Side-chain substitutions in a nanobody against a response regulator receiver domain

The starting design was a 113-residue nanobody (VHH), modelled against a response regulator receiver domain-containing protein from Reichenbachiellaceae. Every structure here was predicted, and each reported effect reflects a computed assessment of the interface rather than a measurement.

Target sequence: MKKLKCVLLIDDDKDCNFLQKRTILRSTWVEYVEVARNGEMALEILKKAKFTPELIFLDINMPKMNGWEFLNELKKIKDTFEKKIVVIMLSSSLNPDDRVLAETYDIVGGFQSKYLDEASLKQILVDHFPTRFDFQQKASR

Starting nanobody sequence: QVQLQESGGGLVQPGGSLRLSCAASGTISSLFFMGWYRQAPGKERELVASINDGGNAFYAESVEGRFTISRDNVKNTLYLQMNSLKPEDTAMYYCRDFIANSWGQGTQVTVSS

Residues are numbered sequentially along each chain, without an antibody numbering scheme. The nanobody lay across a helical stretch of the target and its neighboring loops. Target Leu19 was surrounded by binder Phe33 from CDR1, Ser50 and Phe58 from CDR2, Phe98 from CDR3 and framework Leu47. Phe58 also reached target Phe18 and Arg22, while Phe98 met target Cys16. Binder Tyr37 hydrogen-bonded to target Asp15, and binder Arg96 formed a salt bridge with target Asp13. On the loop side, binder Phe32, Asp53 and Ile99 rested against target Tyr115, with Asp53 close to the like charge of target Asp117. This design served as the first reference, and any design that outperformed the reference replaced it.

With I99G in CDR3, predicted affinity rose. Ile99 had leaned on target Tyr115, whereas the glycine only grazed target Ser91, Ser92 and Lys114. Elsewhere, binder Asn52 gained a contact with target Asp117. Removing a branched side chain may have let the nanobody settle more comfortably against these loops, or glycine's backbone freedom may have helped. The substitution was carried forward.

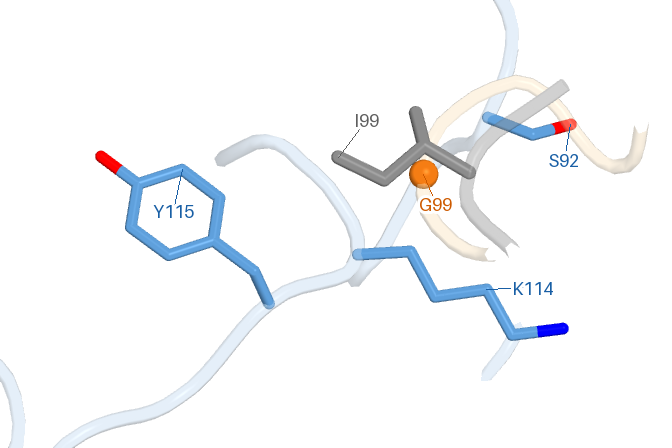
I99G is shown near target Ser92, Lys114 and Tyr115, with the old side chain in gray, the new residue in orange and the target's residues in blue. In every panel, a dashed line is a polar contact in that particular model; some don't hold up in repeat predictions, and the text doesn't count them.

A100S, at the next CDR3 position, lowered predicted affinity. Both alanine and serine made only marginal contact with target Ser92, so the added hydroxyl found no evident partner. Binder Ser50 lost its contact with target Leu19, and binder Asn52 its contact with target Asp117, which suggested a small shift in the whole pose. Ala100 stayed.

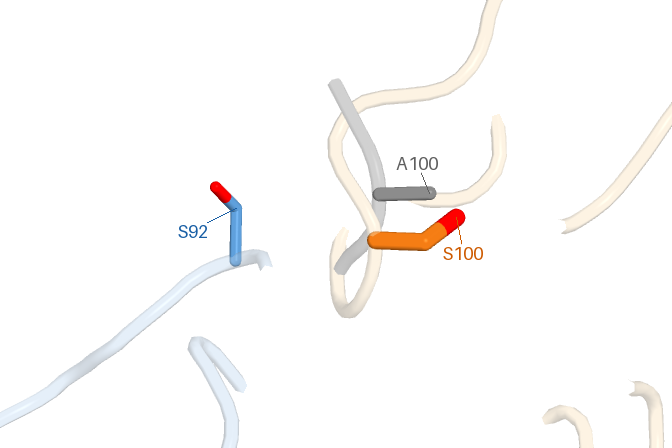
A100S is shown beside target Ser92.

The CDR2 substitution N56W was predicted to destabilize the complex severely. Neither the asparagine nor the tryptophan held a steady contact with the target, and binder Asn52 came away from target Asp117. A large ring left without a partner offers little, but these contacts did not explain so large a decline. The reference was unchanged.

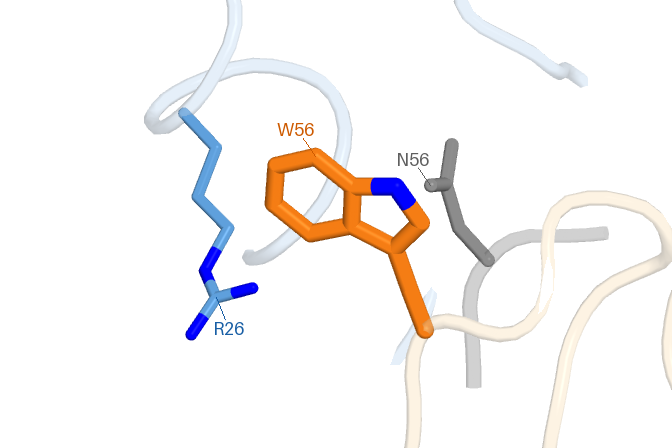
N56W is shown with target Arg26.

R96Y in CDR3 made predicted affinity fall sharply. Arg96 had supplied the salt bridge to target Asp13, and the tyrosine design could not be placed on the target with confidence. Tyrosine can donate a hydrogen bond but carries no positive charge, so the lost pairing on this acidic patch was a likely cause. Arg96 was retained.

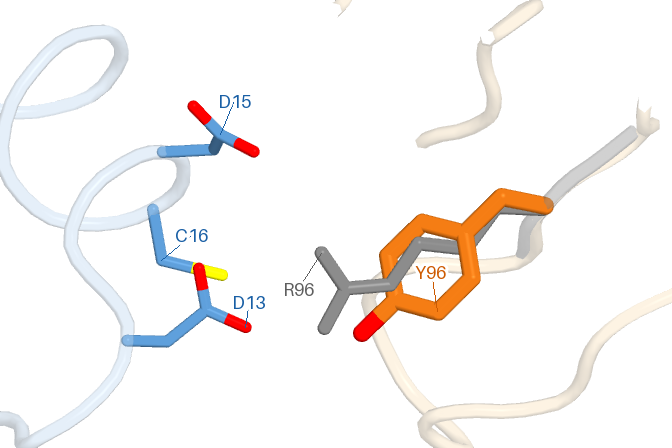
R96Y is laid onto the earlier design's pose, with target Asp13, Asp15 and Cys16.

When F98Q was introduced in CDR3, the modelled interface deteriorated greatly. Phe98 had covered target Cys16 and Leu19, and with glutamine no reliable binding pose emerged. A flexible polar amide was probably a poor replacement for a flat, nonpolar ring over this hydrophobic part of the helix. The phenylalanine stayed.

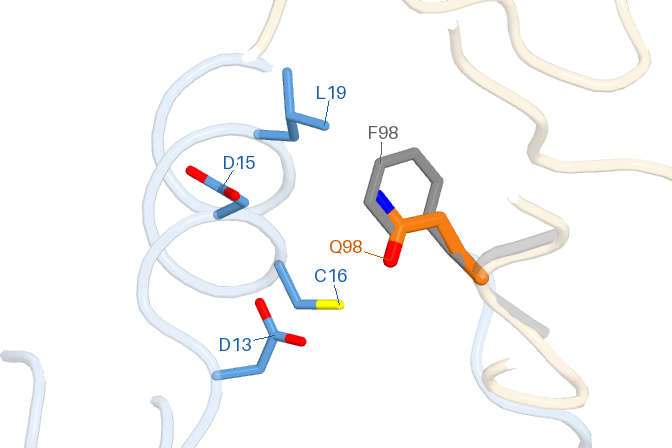
F98Q is laid onto the earlier design's pose, with target Asp13, Asp15, Cys16 and Leu19.

The next design combined N56W and A57P in CDR2, and its predicted affinity was higher. Where Asn56 had no steady partner, Trp56 now lay against target Arg22 and Arg26, whose long, positively charged side chains suit an aromatic face. Ala57 had made a backbone hydrogen bond to target Arg22, which Pro57 only brushed in this model, and the contact between binder Asn52 and target Asp117 lapsed.

Since N56W alone had fared so poorly on the same reference, the proline evidently changed its effect, perhaps by restricting the backbone so that the ring faced the arginines. A57P was never tried alone, so the tryptophan's share of the gain remained unknown. Both substitutions entered the reference.

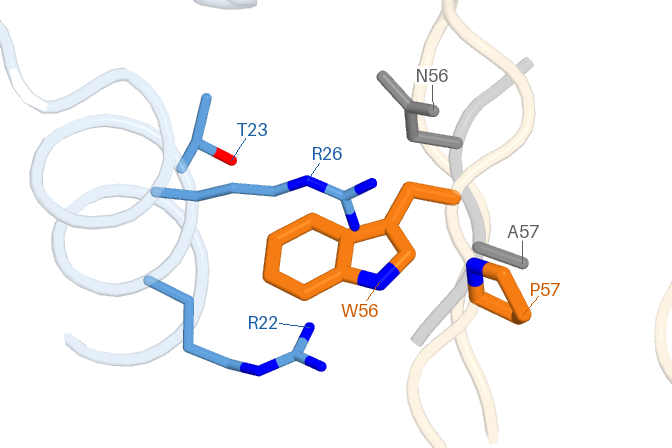
N56W and A57P are shown with target Arg22, Thr23 and Arg26.

Predicted affinity fell with N52V in CDR2. Asn52 had been just within reach of target Thr23, while the valine sat against target Asp117. Binder Phe98 regained contact with target Cys16, but binder Trp56 lost its hold on target Arg22. A branched, nonpolar group beside a carboxylate may have been unfavorable, and the disturbance of Trp56 may have added to the cost. Asn52 was kept.

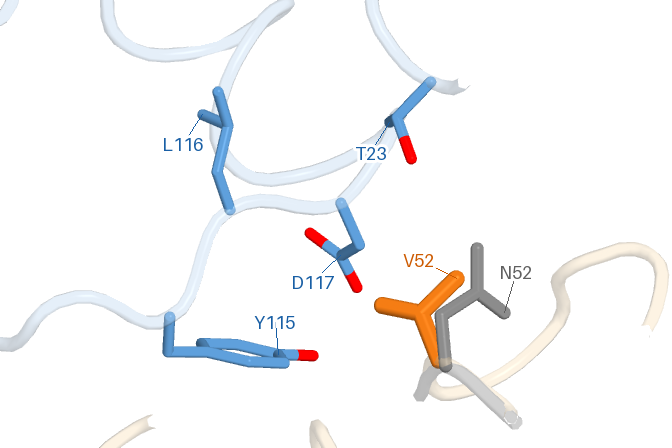
N52V is shown with target Thr23, Tyr115, Leu116 and Asp117.

N101V in CDR3 also gave a lower predicted affinity. The asparagine had lightly touched target Ser92, and the valine had no consistent target contact. So faint a contact explained little, although this probably exposed position may prefer a polar residue. The substitution was dropped.

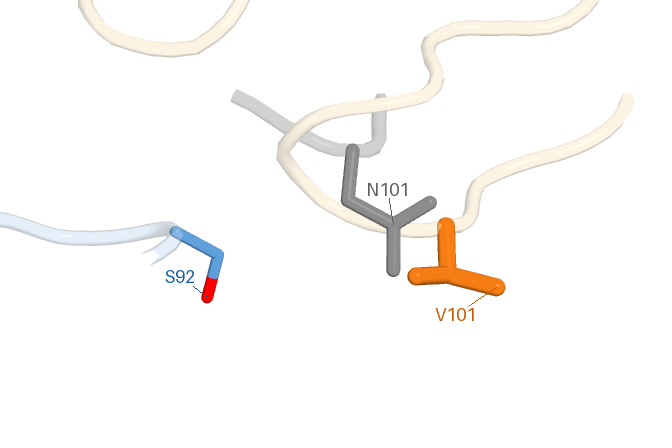
N101V is shown near target Ser92.

R96Y was then tried on the reference containing Trp56 and Pro57, and it was again predicted to destabilize the complex severely. The salt bridge to target Asp13 was removed, and once more the pose was uncertain. The improvement in CDR2 apparently could not compensate for losing the arginine, which remained in place.

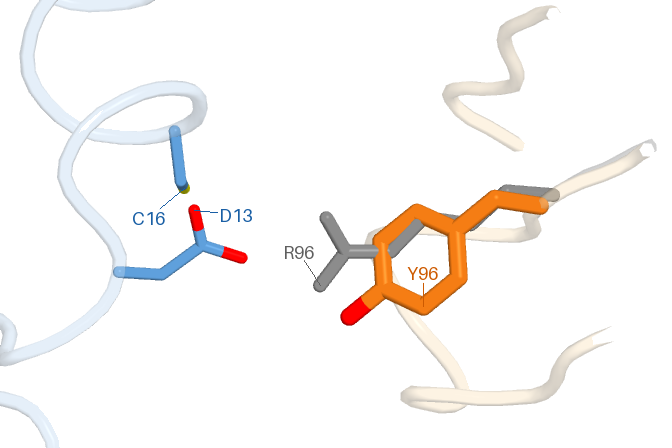
R96Y is shown with target Asp13 and Cys16.

N101D left predicted affinity essentially unchanged. Aspartate kept the same glancing contact with target Ser92 that asparagine had made. Taken with the valine result, this suggested that a small polar side chain suited the position and that a negative charge made little difference. The reference kept Asn101.

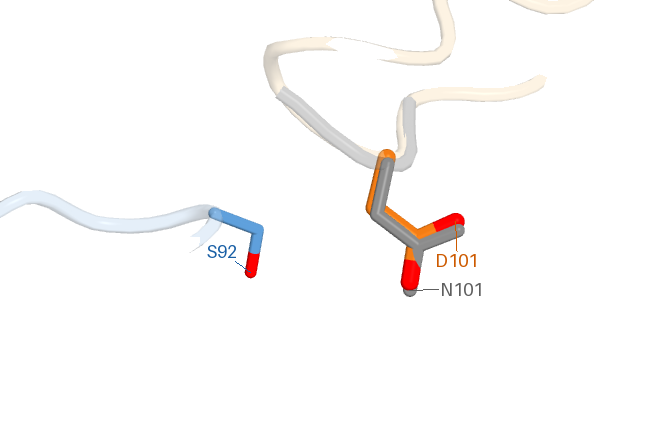
N101D is shown near target Ser92.

With F33L in CDR1, the modelled interface neither improved nor deteriorated appreciably. Phe33 had rested on target Leu19, and the leucine preserved that contact while also reaching target Tyr115. Hydrophobic bulk therefore seemed sufficient here, with or without an aromatic ring. As there was no gain, Phe33 stayed.

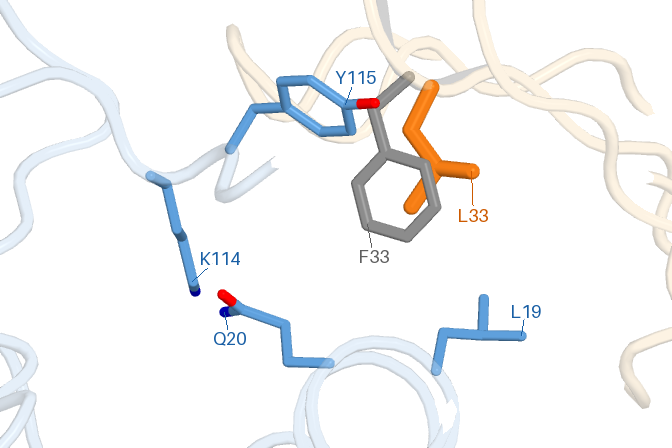
F33L is shown with target Leu19, Gln20, Lys114 and Tyr115.

The neighboring CDR1 substitution F32K was predicted to stabilize the complex. Lysine lay against target Tyr115 as phenylalanine had, and binder Gly54 gained a backbone hydrogen bond to target Asp117. The lysine's methylene groups can cover a tyrosine ring while its charged tip stays in water. That slimmer shape may have allowed CDR2 to approach Asp117, and the positive charge may have eased the repulsion between that residue and binder Asp53, although no new salt bridge appeared. This design became the reference.

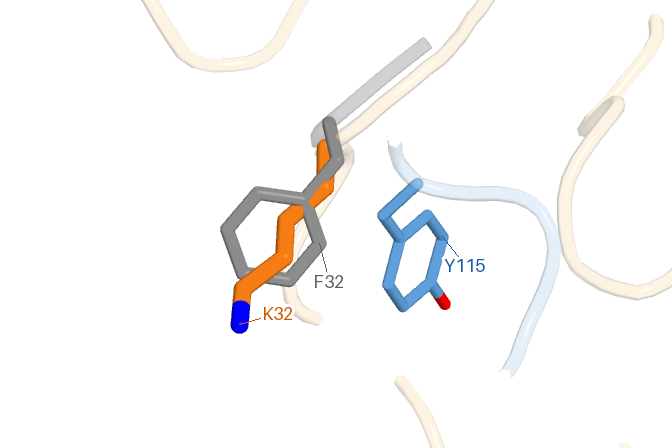
F32K is shown against target Tyr115.

Predicted affinity was far lower with F58Q in CDR2. Phe58 had spanned target Phe18, Leu19 and Arg22, and the glutamine design yielded no trustworthy placement. As at position 98, a polar amide probably could not replace a ring covering the nonpolar face of the helix. Phe58 was retained.

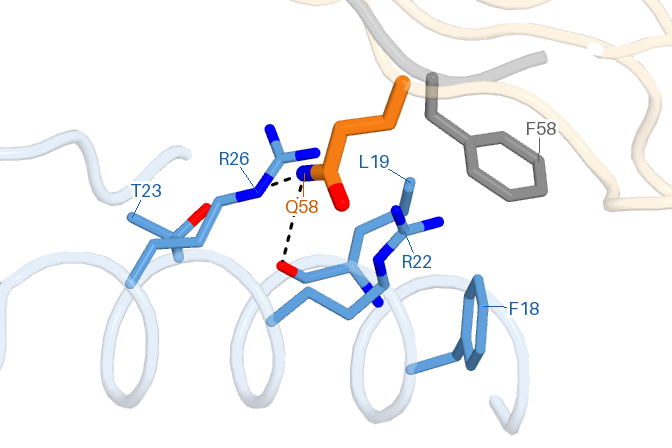
F58Q is shown with target Phe18, Leu19, Arg22, Thr23 and Arg26.

F33D in CDR1 caused the modelled interface to deteriorate. In the current reference, Phe33 contacted both target Leu19 and Tyr115, whereas the aspartate merely skimmed target Leu116. The hydrogen bond from binder Gly54 to target Asp117 was also lost. Because leucine had been tolerated, the likely problem was a short, charged side chain where hydrophobic cover was needed. The substitution was not kept.

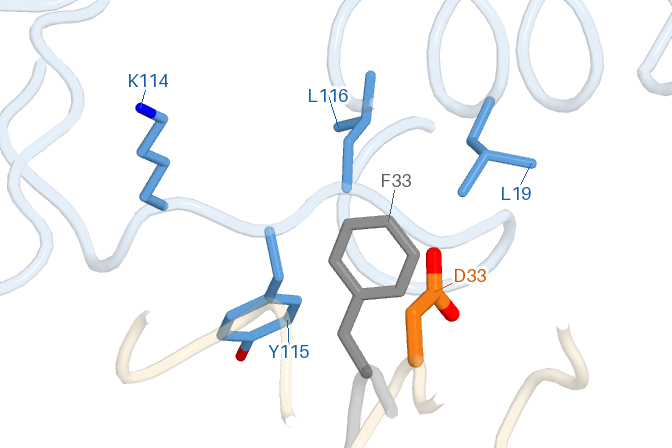
F33D is shown with target Leu19, Lys114, Tyr115 and Leu116.

Pairing N52T in CDR2 with A100S in CDR3 lowered predicted affinity. In the reference, Asn52 was back against target Asp117, but the threonine had no steady partner, and binder Gly54 lost its hydrogen bond to that aspartate. Ser100, like the alanine, scarcely reached target Ser92. Threonine shares valine's branching near the backbone, which may fit position 52 poorly, but A100S had already been unfavorable alone, so the decline could not be assigned to N52T. Neither was adopted.

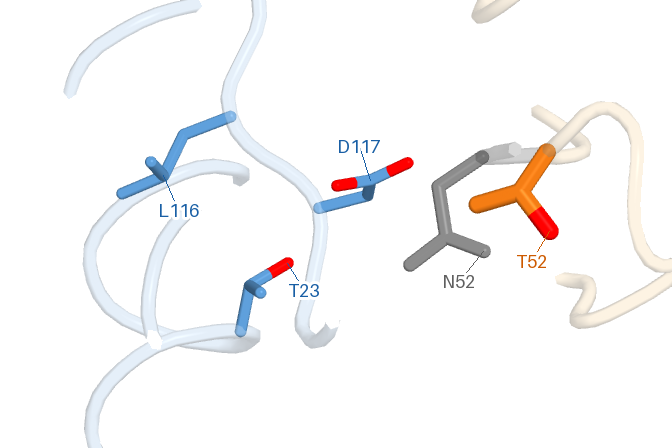
N52T is shown with target Thr23, Leu116 and Asp117.

The best design overall was the reference carrying F32K, N56W, A57P and I99G. Its predicted affinity was much higher than that of the starting design, and its interface was modelled with confidence. It preserved the original contacts around target Leu19, Asp13 and Asp15, and in this model the Pro57 backbone hydrogen-bonded to target Arg22.

Final nanobody sequence: QVQLQESGGGLVQPGGSLRLSCAASGTISSLKFMGWYRQAPGKERELVASINDGGWPFYAESVEGRFTISRDNVKNTLYLQMNSLKPEDTAMYYCRDFGANSWGQGTQVTVSS

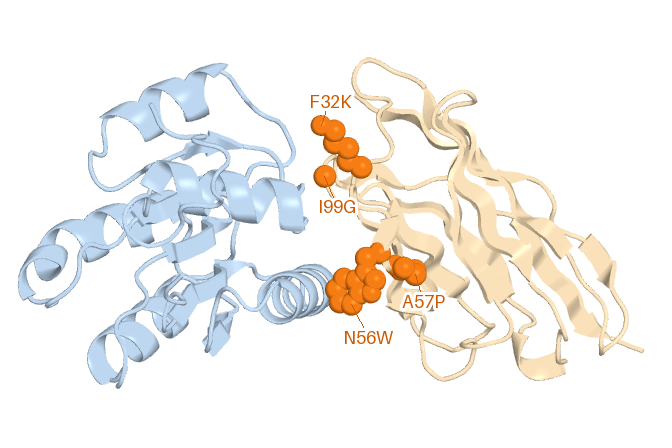
The whole final complex is shown with the target in pale blue, the binder in pale orange and the side chains that differ from the start as orange spheres.

For this target, the predictions favored hydrophobic cover over the helix around Leu19, anchored by a positive charge opposite Asp13. On the binder, that meant phenylalanine at 58 and 98, phenylalanine or leucine at 33, and arginine at 96. Framework Tyr37 and Leu47, along with Ser50, also contacted this region but were never varied. At the edges, the models preferred lysine at 32 against target Tyr115, glycine at 99, and tryptophan at 56 against target Arg22 and Arg26 when proline occupied 57. Asparagine at 52 and alanine at 100 were best left alone, while 101 accepted asparagine or aspartate. The predictions argued most strongly against glutamine at 58 or 98, tyrosine at 96, and Trp56 without Pro57, and less strongly against aspartate at 33, valine at 52 or 101, and serine at 100.